Exposed strand edges pose a double chemical problem: their backbone groups need hydrogen-bond partners, while the nonpolar side chains beside them need cover from water. The site considered here, on the protein-export protein SecB from Gammaproteobacteria, combines such strands with a helix bearing polar and charged groups.

Target sequence: MQPIQDSSSARQLQILKLYLKDASFELPMGAALFGLNAQPAMKVDMDHNATQINAEQYEAVLRVSVTAQIEGKTAFMVEVHQAGLFLVKGLNTMELDAVTNAFFPNALFPYAREAVSDLVGKGGLPQLLLAPVNFDLLYAQRLQQRQAGAAKPTA

Starting sequence of the 65-residue minibinder: MRIRTEAAFRSEEEFEEAKREMEEEERRRREEGDDDDDDDGYVAVLEFYIEFNGEPWYLLARVSR

Initially, the binder's first strand pairs with target Val44 and Met46, and its second with target Leu129 and Ala131. Each variant is made from, and compared with, the best design so far, called the baseline. All structures are modeled, and every effect on binding is a prediction drawn from them, not a measurement.

Predicted binding after the binder loop edits Tyr42 to Met and Arg65 to Glu remains comparable. Glu65 replaces a like-charge approach to target Arg142 with a salt bridge, while the new methionine gives up the tyrosine's packing against target Arg142 and Gln145 for a backbone hydrogen bond to Gln145. The effects may offset each other, and neither edit is kept.

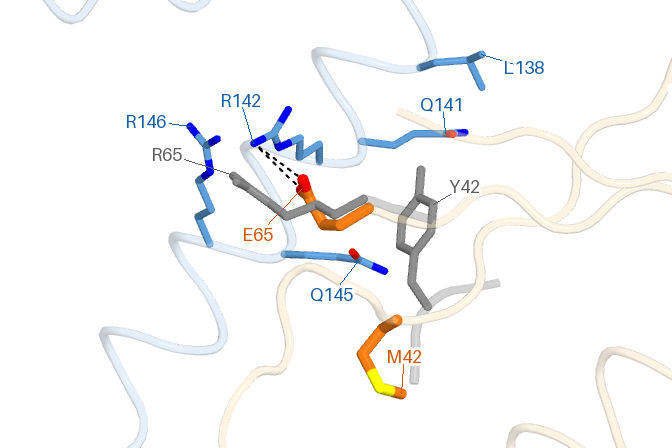
Binder Tyr42 to Met and Arg65 to Glu near target Arg142 and Gln145, with old side chains gray, new ones orange and target residues blue. The close-ups each come from a single predicted structure, whose polar contacts are dashed; the text counts only contacts that most of the models share.

The binder is changed by Thr5 to Phe in the first strand and Phe52 to Leu in the second. What follows for predicted binding is severe impairment. In the baseline, Thr5 hydrogen-bonds to the backbone of target Val44, and Phe52 nestles among target Met42, Phe76, Pro126 and Leu128. The variant cannot be placed reliably and is dropped; losing either the hydroxyl or the ring could be responsible.

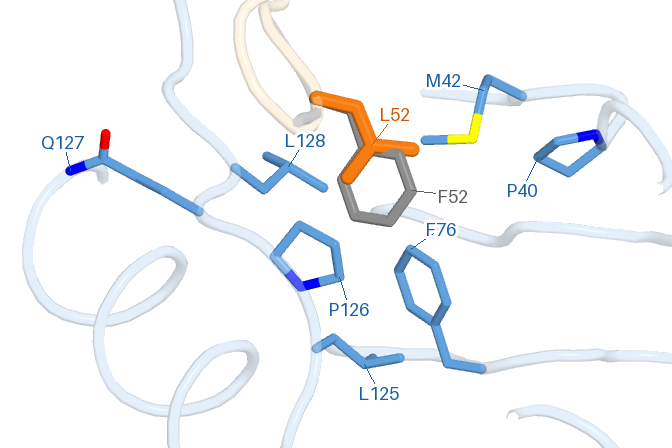
Binder Phe52 to Leu among target Met42, Phe76, Pro126 and Leu128.

The computed binding outcome for binder Arg4 to Glu and Trp57 to His, relative to the baseline, is a wash. Either residue at first-strand position 4 only grazes target Val44 and Asp45. In the third strand, histidine retains the tryptophan's contact with target Met42 but lets go of Gln39 and Pro40, suggesting that this outer packing is dispensable here. The baseline stands.

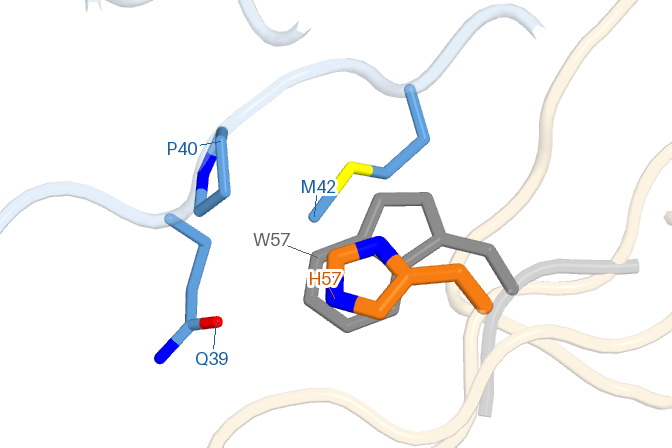
Binder Trp57 to His beside target Gln39, Pro40 and Met42.

With binder Thr5 to Leu alone, predicted binding weakens sharply. Threonine lies against target Lys43 and Val44 and supplements the strand pairing with a further hydrogen bond, whereas the leucine variant has no dependable bound arrangement and is discarded. Leucine, like phenylalanine, is larger and lacks both the hydroxyl and the strand-favoring beta branch, so any of these differences may matter.

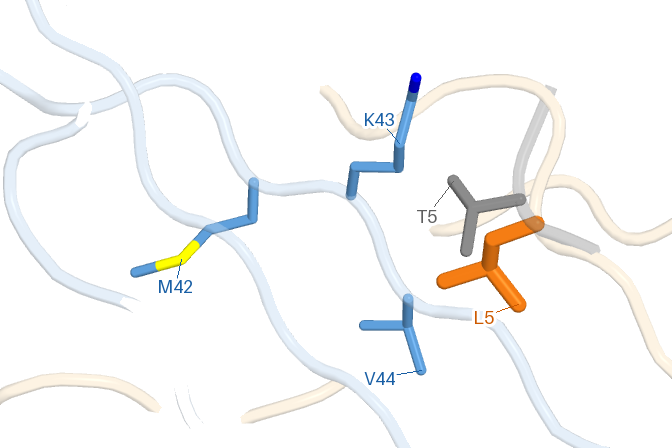
Binder Thr5 to Leu beside target Met42, Lys43 and Val44.

For Arg10 to Met in a binder loop, the direction of predicted binding is downward. Arginine both touches target Gln39 and hydrogen-bonds to it. Methionine preserves the touch but has no side-chain donor for the glutamine amide, which probably accounts for the loss. Arg10 stays.

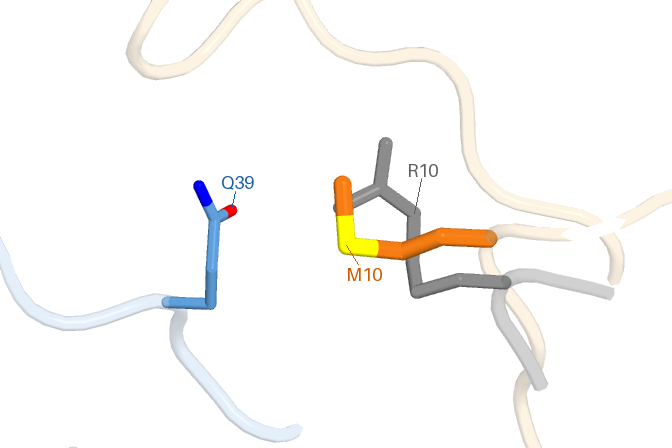
Binder Arg10 to Met next to target Gln39.

As a result of binder Tyr42 to Phe, predicted affinity increases. The tyrosine rests on target Arg142 and Gln145, whereas phenylalanine only brushes Gln145. Elsewhere, binder Val43 meets target Arg142 and binder Arg4 meets target Asp45, while some other packing is lost. Removing the hydroxyl may let the loop resettle, but the contacts offer no clear explanation. Phe42 enters the baseline.

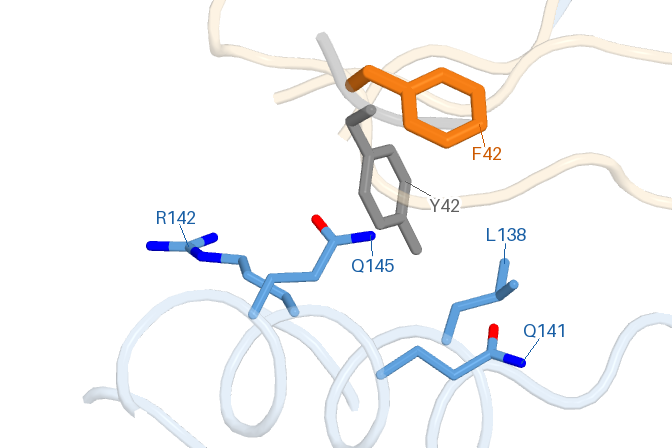
Binder Tyr42 to Phe near target Leu138, Gln141, Arg142 and Gln145.

Modeled binding after Ile50 to Val, in the binder's second strand, remains comparable. Isoleucine reaches target Met42 and Leu130 in this baseline, and the shorter valine leans on target Leu128 instead. Both are nonpolar and beta-branched, which may be enough for this hydrophobic patch. The baseline keeps Ile50.

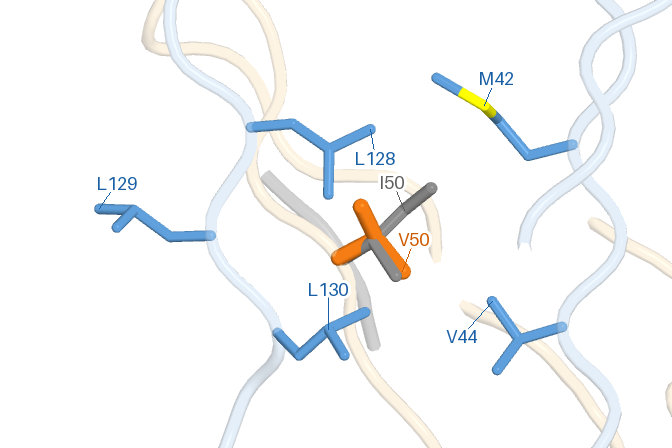
Binder Ile50 to Val among target Met42, Leu128 and Leu130.

The binder's first strand is changed by Ile3 to Glu and Arg4 to Trp. What follows is a large predicted impairment of binding. Ile3 normally covers target Met46 and Phe135, with binder Arg4 against target Asp45, but no trustworthy pose emerges for the variant. Burying a carboxylate on that nonpolar surface is plausibly costly, although the bulky tryptophan may contribute. Both edits are dropped.

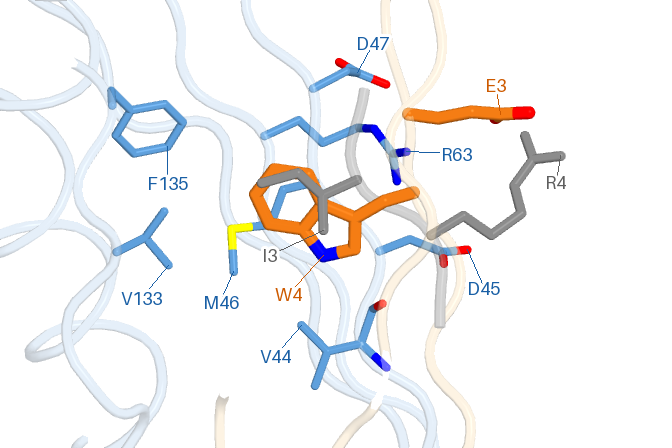
Binder Ile3 to Glu and Arg4 to Trp, laid onto the earlier design's pose, near target Asp45, Met46 and Phe135.

Against the baseline, the predicted binding outcome for binder Ala8 to Ser and Glu51 to His is a gain. In the first strand, alanine scarcely reaches target Met42, whereas serine hydrogen-bonds to its backbone. In the second, histidine maintains the backbone pairing with target Leu129 but loses the glutamate's packing there. The added hydrogen bond is an appealing explanation, though the edits are not separated. Both are carried forward.

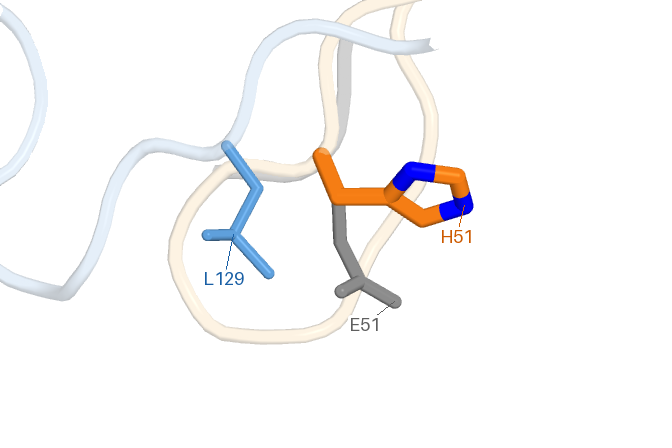
Binder Glu51 to His beside target Leu129.

With Glu55 to Gln in the binder's third strand, computed binding holds steady. Glutamate has no persistent target contact, and glutamine merely skims target Gln39. Removing a charge this peripheral appears to matter little, and the edit is not retained.

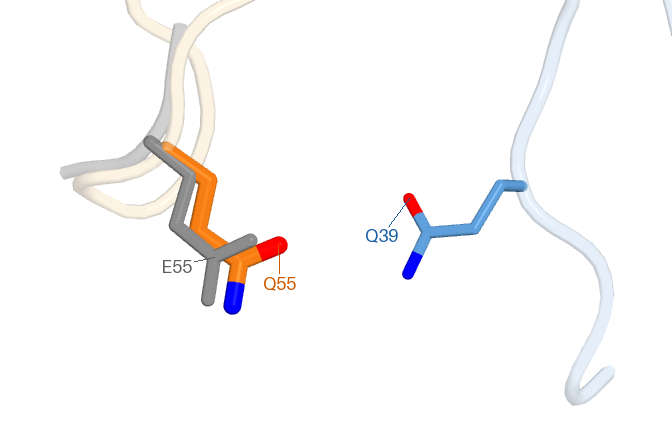
Binder Glu55 to Gln near target Gln39.

For binder Met1 to Val and Leu59 to Tyr, the direction of predicted binding is steeply downward. The terminal methionine lies against target Leu138, Tyr139 and Arg142, while valine makes only glancing contacts. In the third strand, tyrosine abandons leucine's contact with target Val44 and hydrogen-bonds to the backbone of target Met42, as binder Ser8 loses its own bond there. Either disruption could be costly, and the baseline stands.

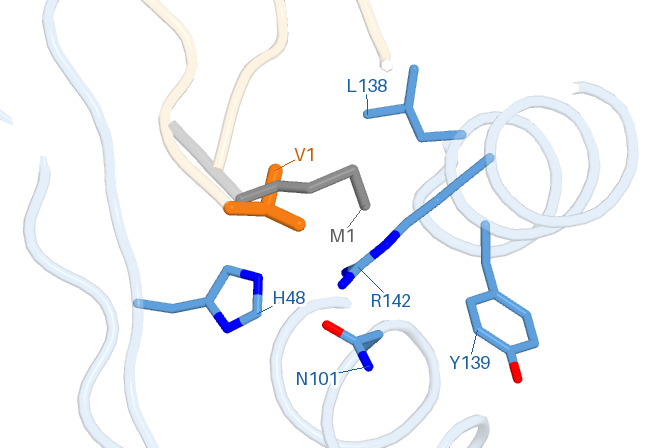
Binder Met1 to Val among target His48, Leu138, Tyr139 and Arg142.

As a result of the binder reversions Ser8 to Ala and Phe42 to Tyr, predicted affinity decreases greatly. Alanine cannot make the serine's hydrogen bond to target Met42, while either ring only grazes target Gln145. Binder Met1 also loses its hydrogen bond to target His48. Because binder His51 remains, it seems unable to sustain the earlier gains alone. Ser8 and Phe42 stay.

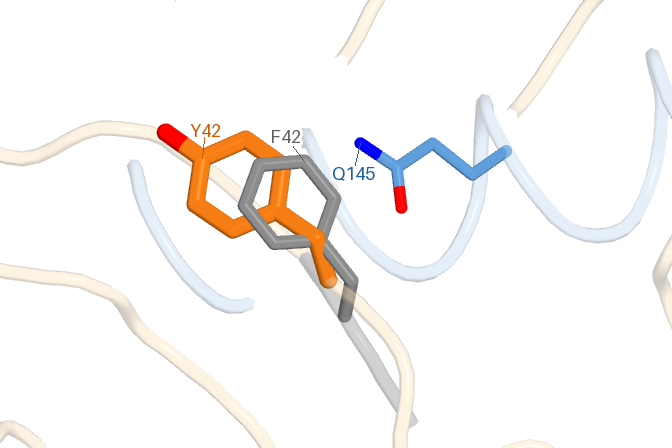
Binder Phe42 to Tyr next to target Gln145.

Predicted binding after binder Met1 to Ser and Leu46 to Met remains comparable. Serine keeps the backbone hydrogen bond to target His48 but sheds the packing on the target helix. The new second-strand methionine adds target Val133 to leucine's contact with Leu138, and binder Phe42 settles against the helix. These contacts may compensate, or the Met1 side chain may be dispensable. Neither edit is adopted.

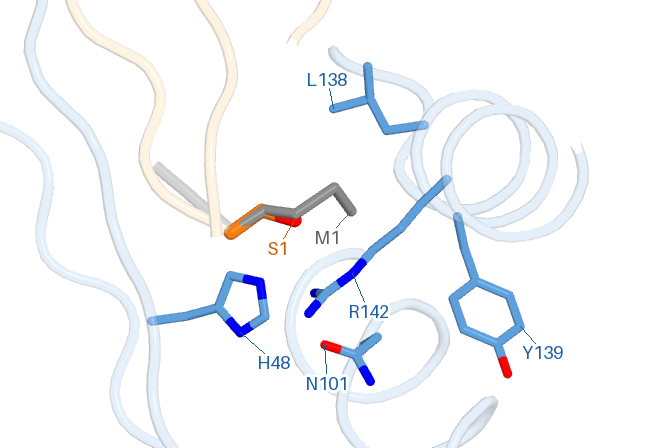
Binder Met1 to Ser among target His48, Leu138, Tyr139 and Arg142.

The binder is changed by Arg10 to Glu and Ile50 to Val, and what follows for modeled binding is impairment. Glutamate loses the hydrogen bond to target Gln39. Valine retains target Leu128 but releases Met42, Val44 and Leu130. Since valine alone is neutral on an earlier baseline, and methionine at position 10 is also unfavorable, losing arginine is the likelier cause. The variant is set aside.

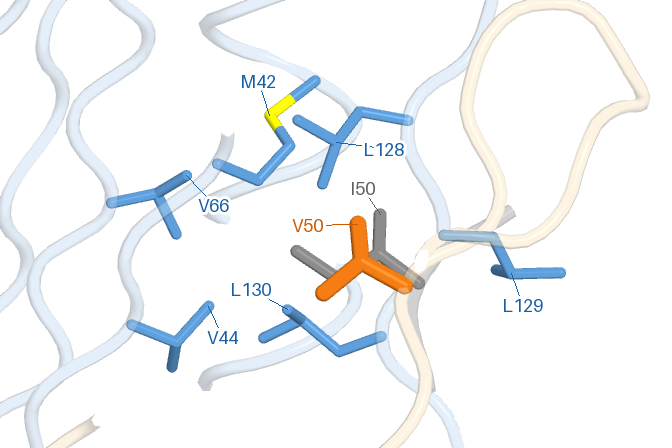
Binder Ile50 to Val near target Met42, Val44, Leu128 and Leu130.

The predicted binding outcome for binder Arg4 to Tyr, compared with the baseline, is a loss. Arginine lies along target Asp45, where a flexible, positive side chain is chemically suitable; tyrosine hardly engages it, and binder Met1 loses its bond to target His48. Charge alone is a doubtful explanation, because glutamate is tolerated here in an earlier pair, so the rigid ring may simply fit poorly. Arg4 is kept.

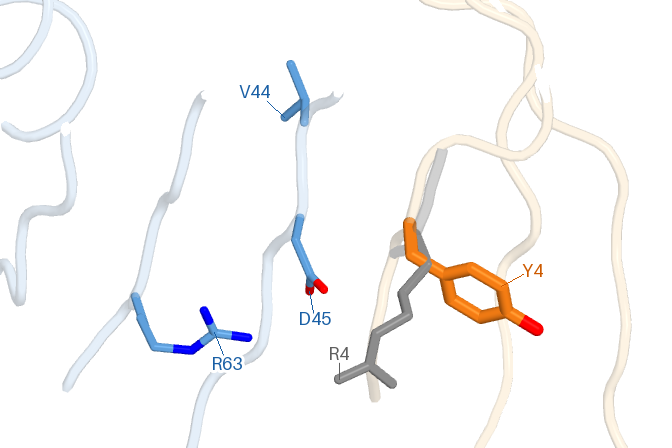
Binder Arg4 to Tyr beside target Val44, Asp45 and Arg63.

With Ala44 to Val in the binder's second strand, predicted binding weakens. Valine presses on target Gln141, which alanine scarcely reaches, but neighboring binder Val43 loses its contacts with target Gln141 and Arg142. The extra bulk may displace useful packing along the helix, and the edit is dropped.

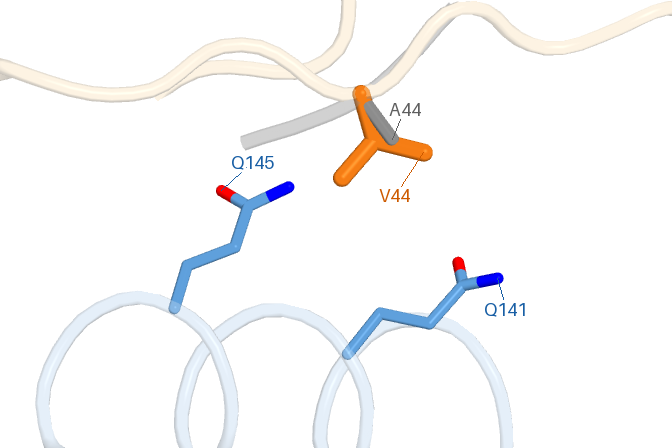
Binder Ala44 to Val near target Gln141 and Gln145.

For binder Val43 to Ser and Ile50 to Val, both in the second strand, the direction of predicted binding is upward. Serine preserves the backbone hydrogen bond to target Gln145 and vacates Gln141 and Arg142, which binder Phe42 now covers. Val50 again retains only target Leu128. Its earlier neutrality hints that the small, polar serine helps by making room for the ring, but Ser43 is not tested alone. Both edits enter the baseline.

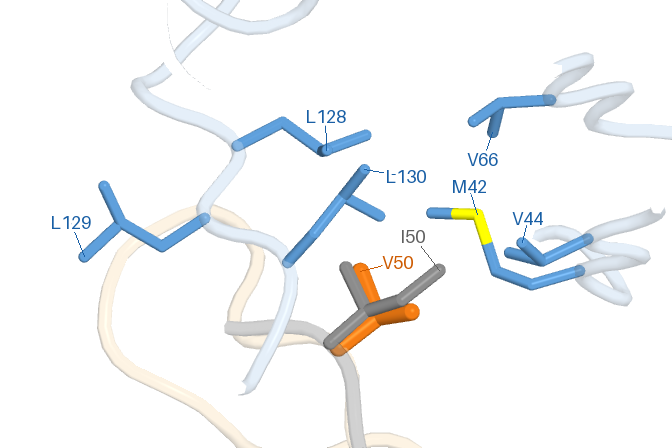
Binder Ile50 to Val with target Met42, Val44, Leu128 and Leu130.

As a result of binder Phe52 to Val and Asn53 to Ile, predicted affinity decreases sharply. Valine still touches target Pro126 but falls short of Met42, Phe76 and Leu128. In the adjoining loop, isoleucine reproduces asparagine's contact with target Pro126 and backbone pairing with Gln127. An underfilled hydrophobic pocket is therefore the likelier cause, although the edits are not separated. Neither is kept.

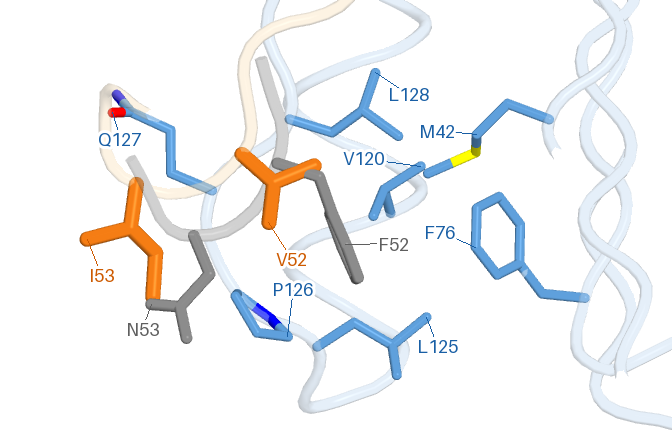
Binder Phe52 to Val and Asn53 to Ile among target Met42, Phe76, Pro126, Gln127 and Leu128.

The best design overall carries Ala8 to Ser, Tyr42 to Phe, Val43 to Ser, Ile50 to Val and Glu51 to His. It is predicted to bind far better than the starting design, and its interface is modeled with confidence.

Final sequence: MRIRTEASFRSEEEFEEAKREMEEEERRRREEGDDDDDDDGFSAVLEFYVHFNGEPWYLLARVSR

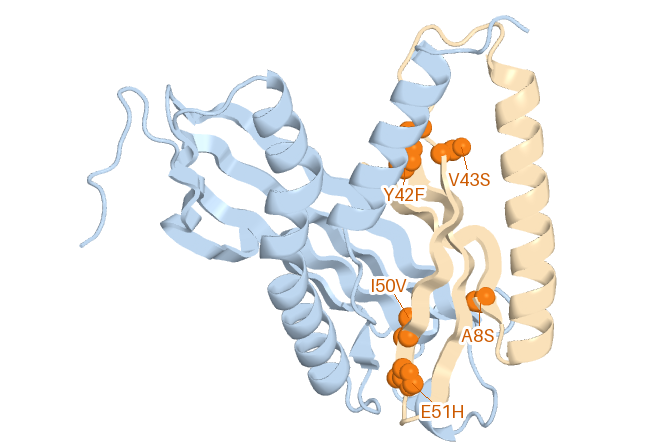
The whole final complex, with the target pale blue, the binder pale orange and side chains that differ from the start as orange spheres.

The predictions favor a binder that pairs its backbone with both target strands: binder positions 1, 3 and 5 with target His48, Met46 and Val44, and binder positions 49, 51 and 53 with target Ala131, Leu129 and Gln127. Binder Ile3, Phe48, Phe52 and Leu59 cover the adjacent nonpolar surface, with a large aromatic apparently preferred at 52 and either isoleucine or valine acceptable at 50. Around this core, the models favor small hydroxyl side chains at binder positions 5 and 8 to engage the target backbone, and arginine at 10 to reach target Gln39. Beside the target helix, they favor phenylalanine at binder position 42 followed by small residues at 43 and 44.

The predictions argue against bulk at binder positions 5 and 44, an aromatic ring at 4 and replacement of Arg10. On the less certain evidence of paired edits, they also disfavor a negative charge at 3, a smaller aliphatic residue at 52, and tyrosine at 59 together with valine at 1.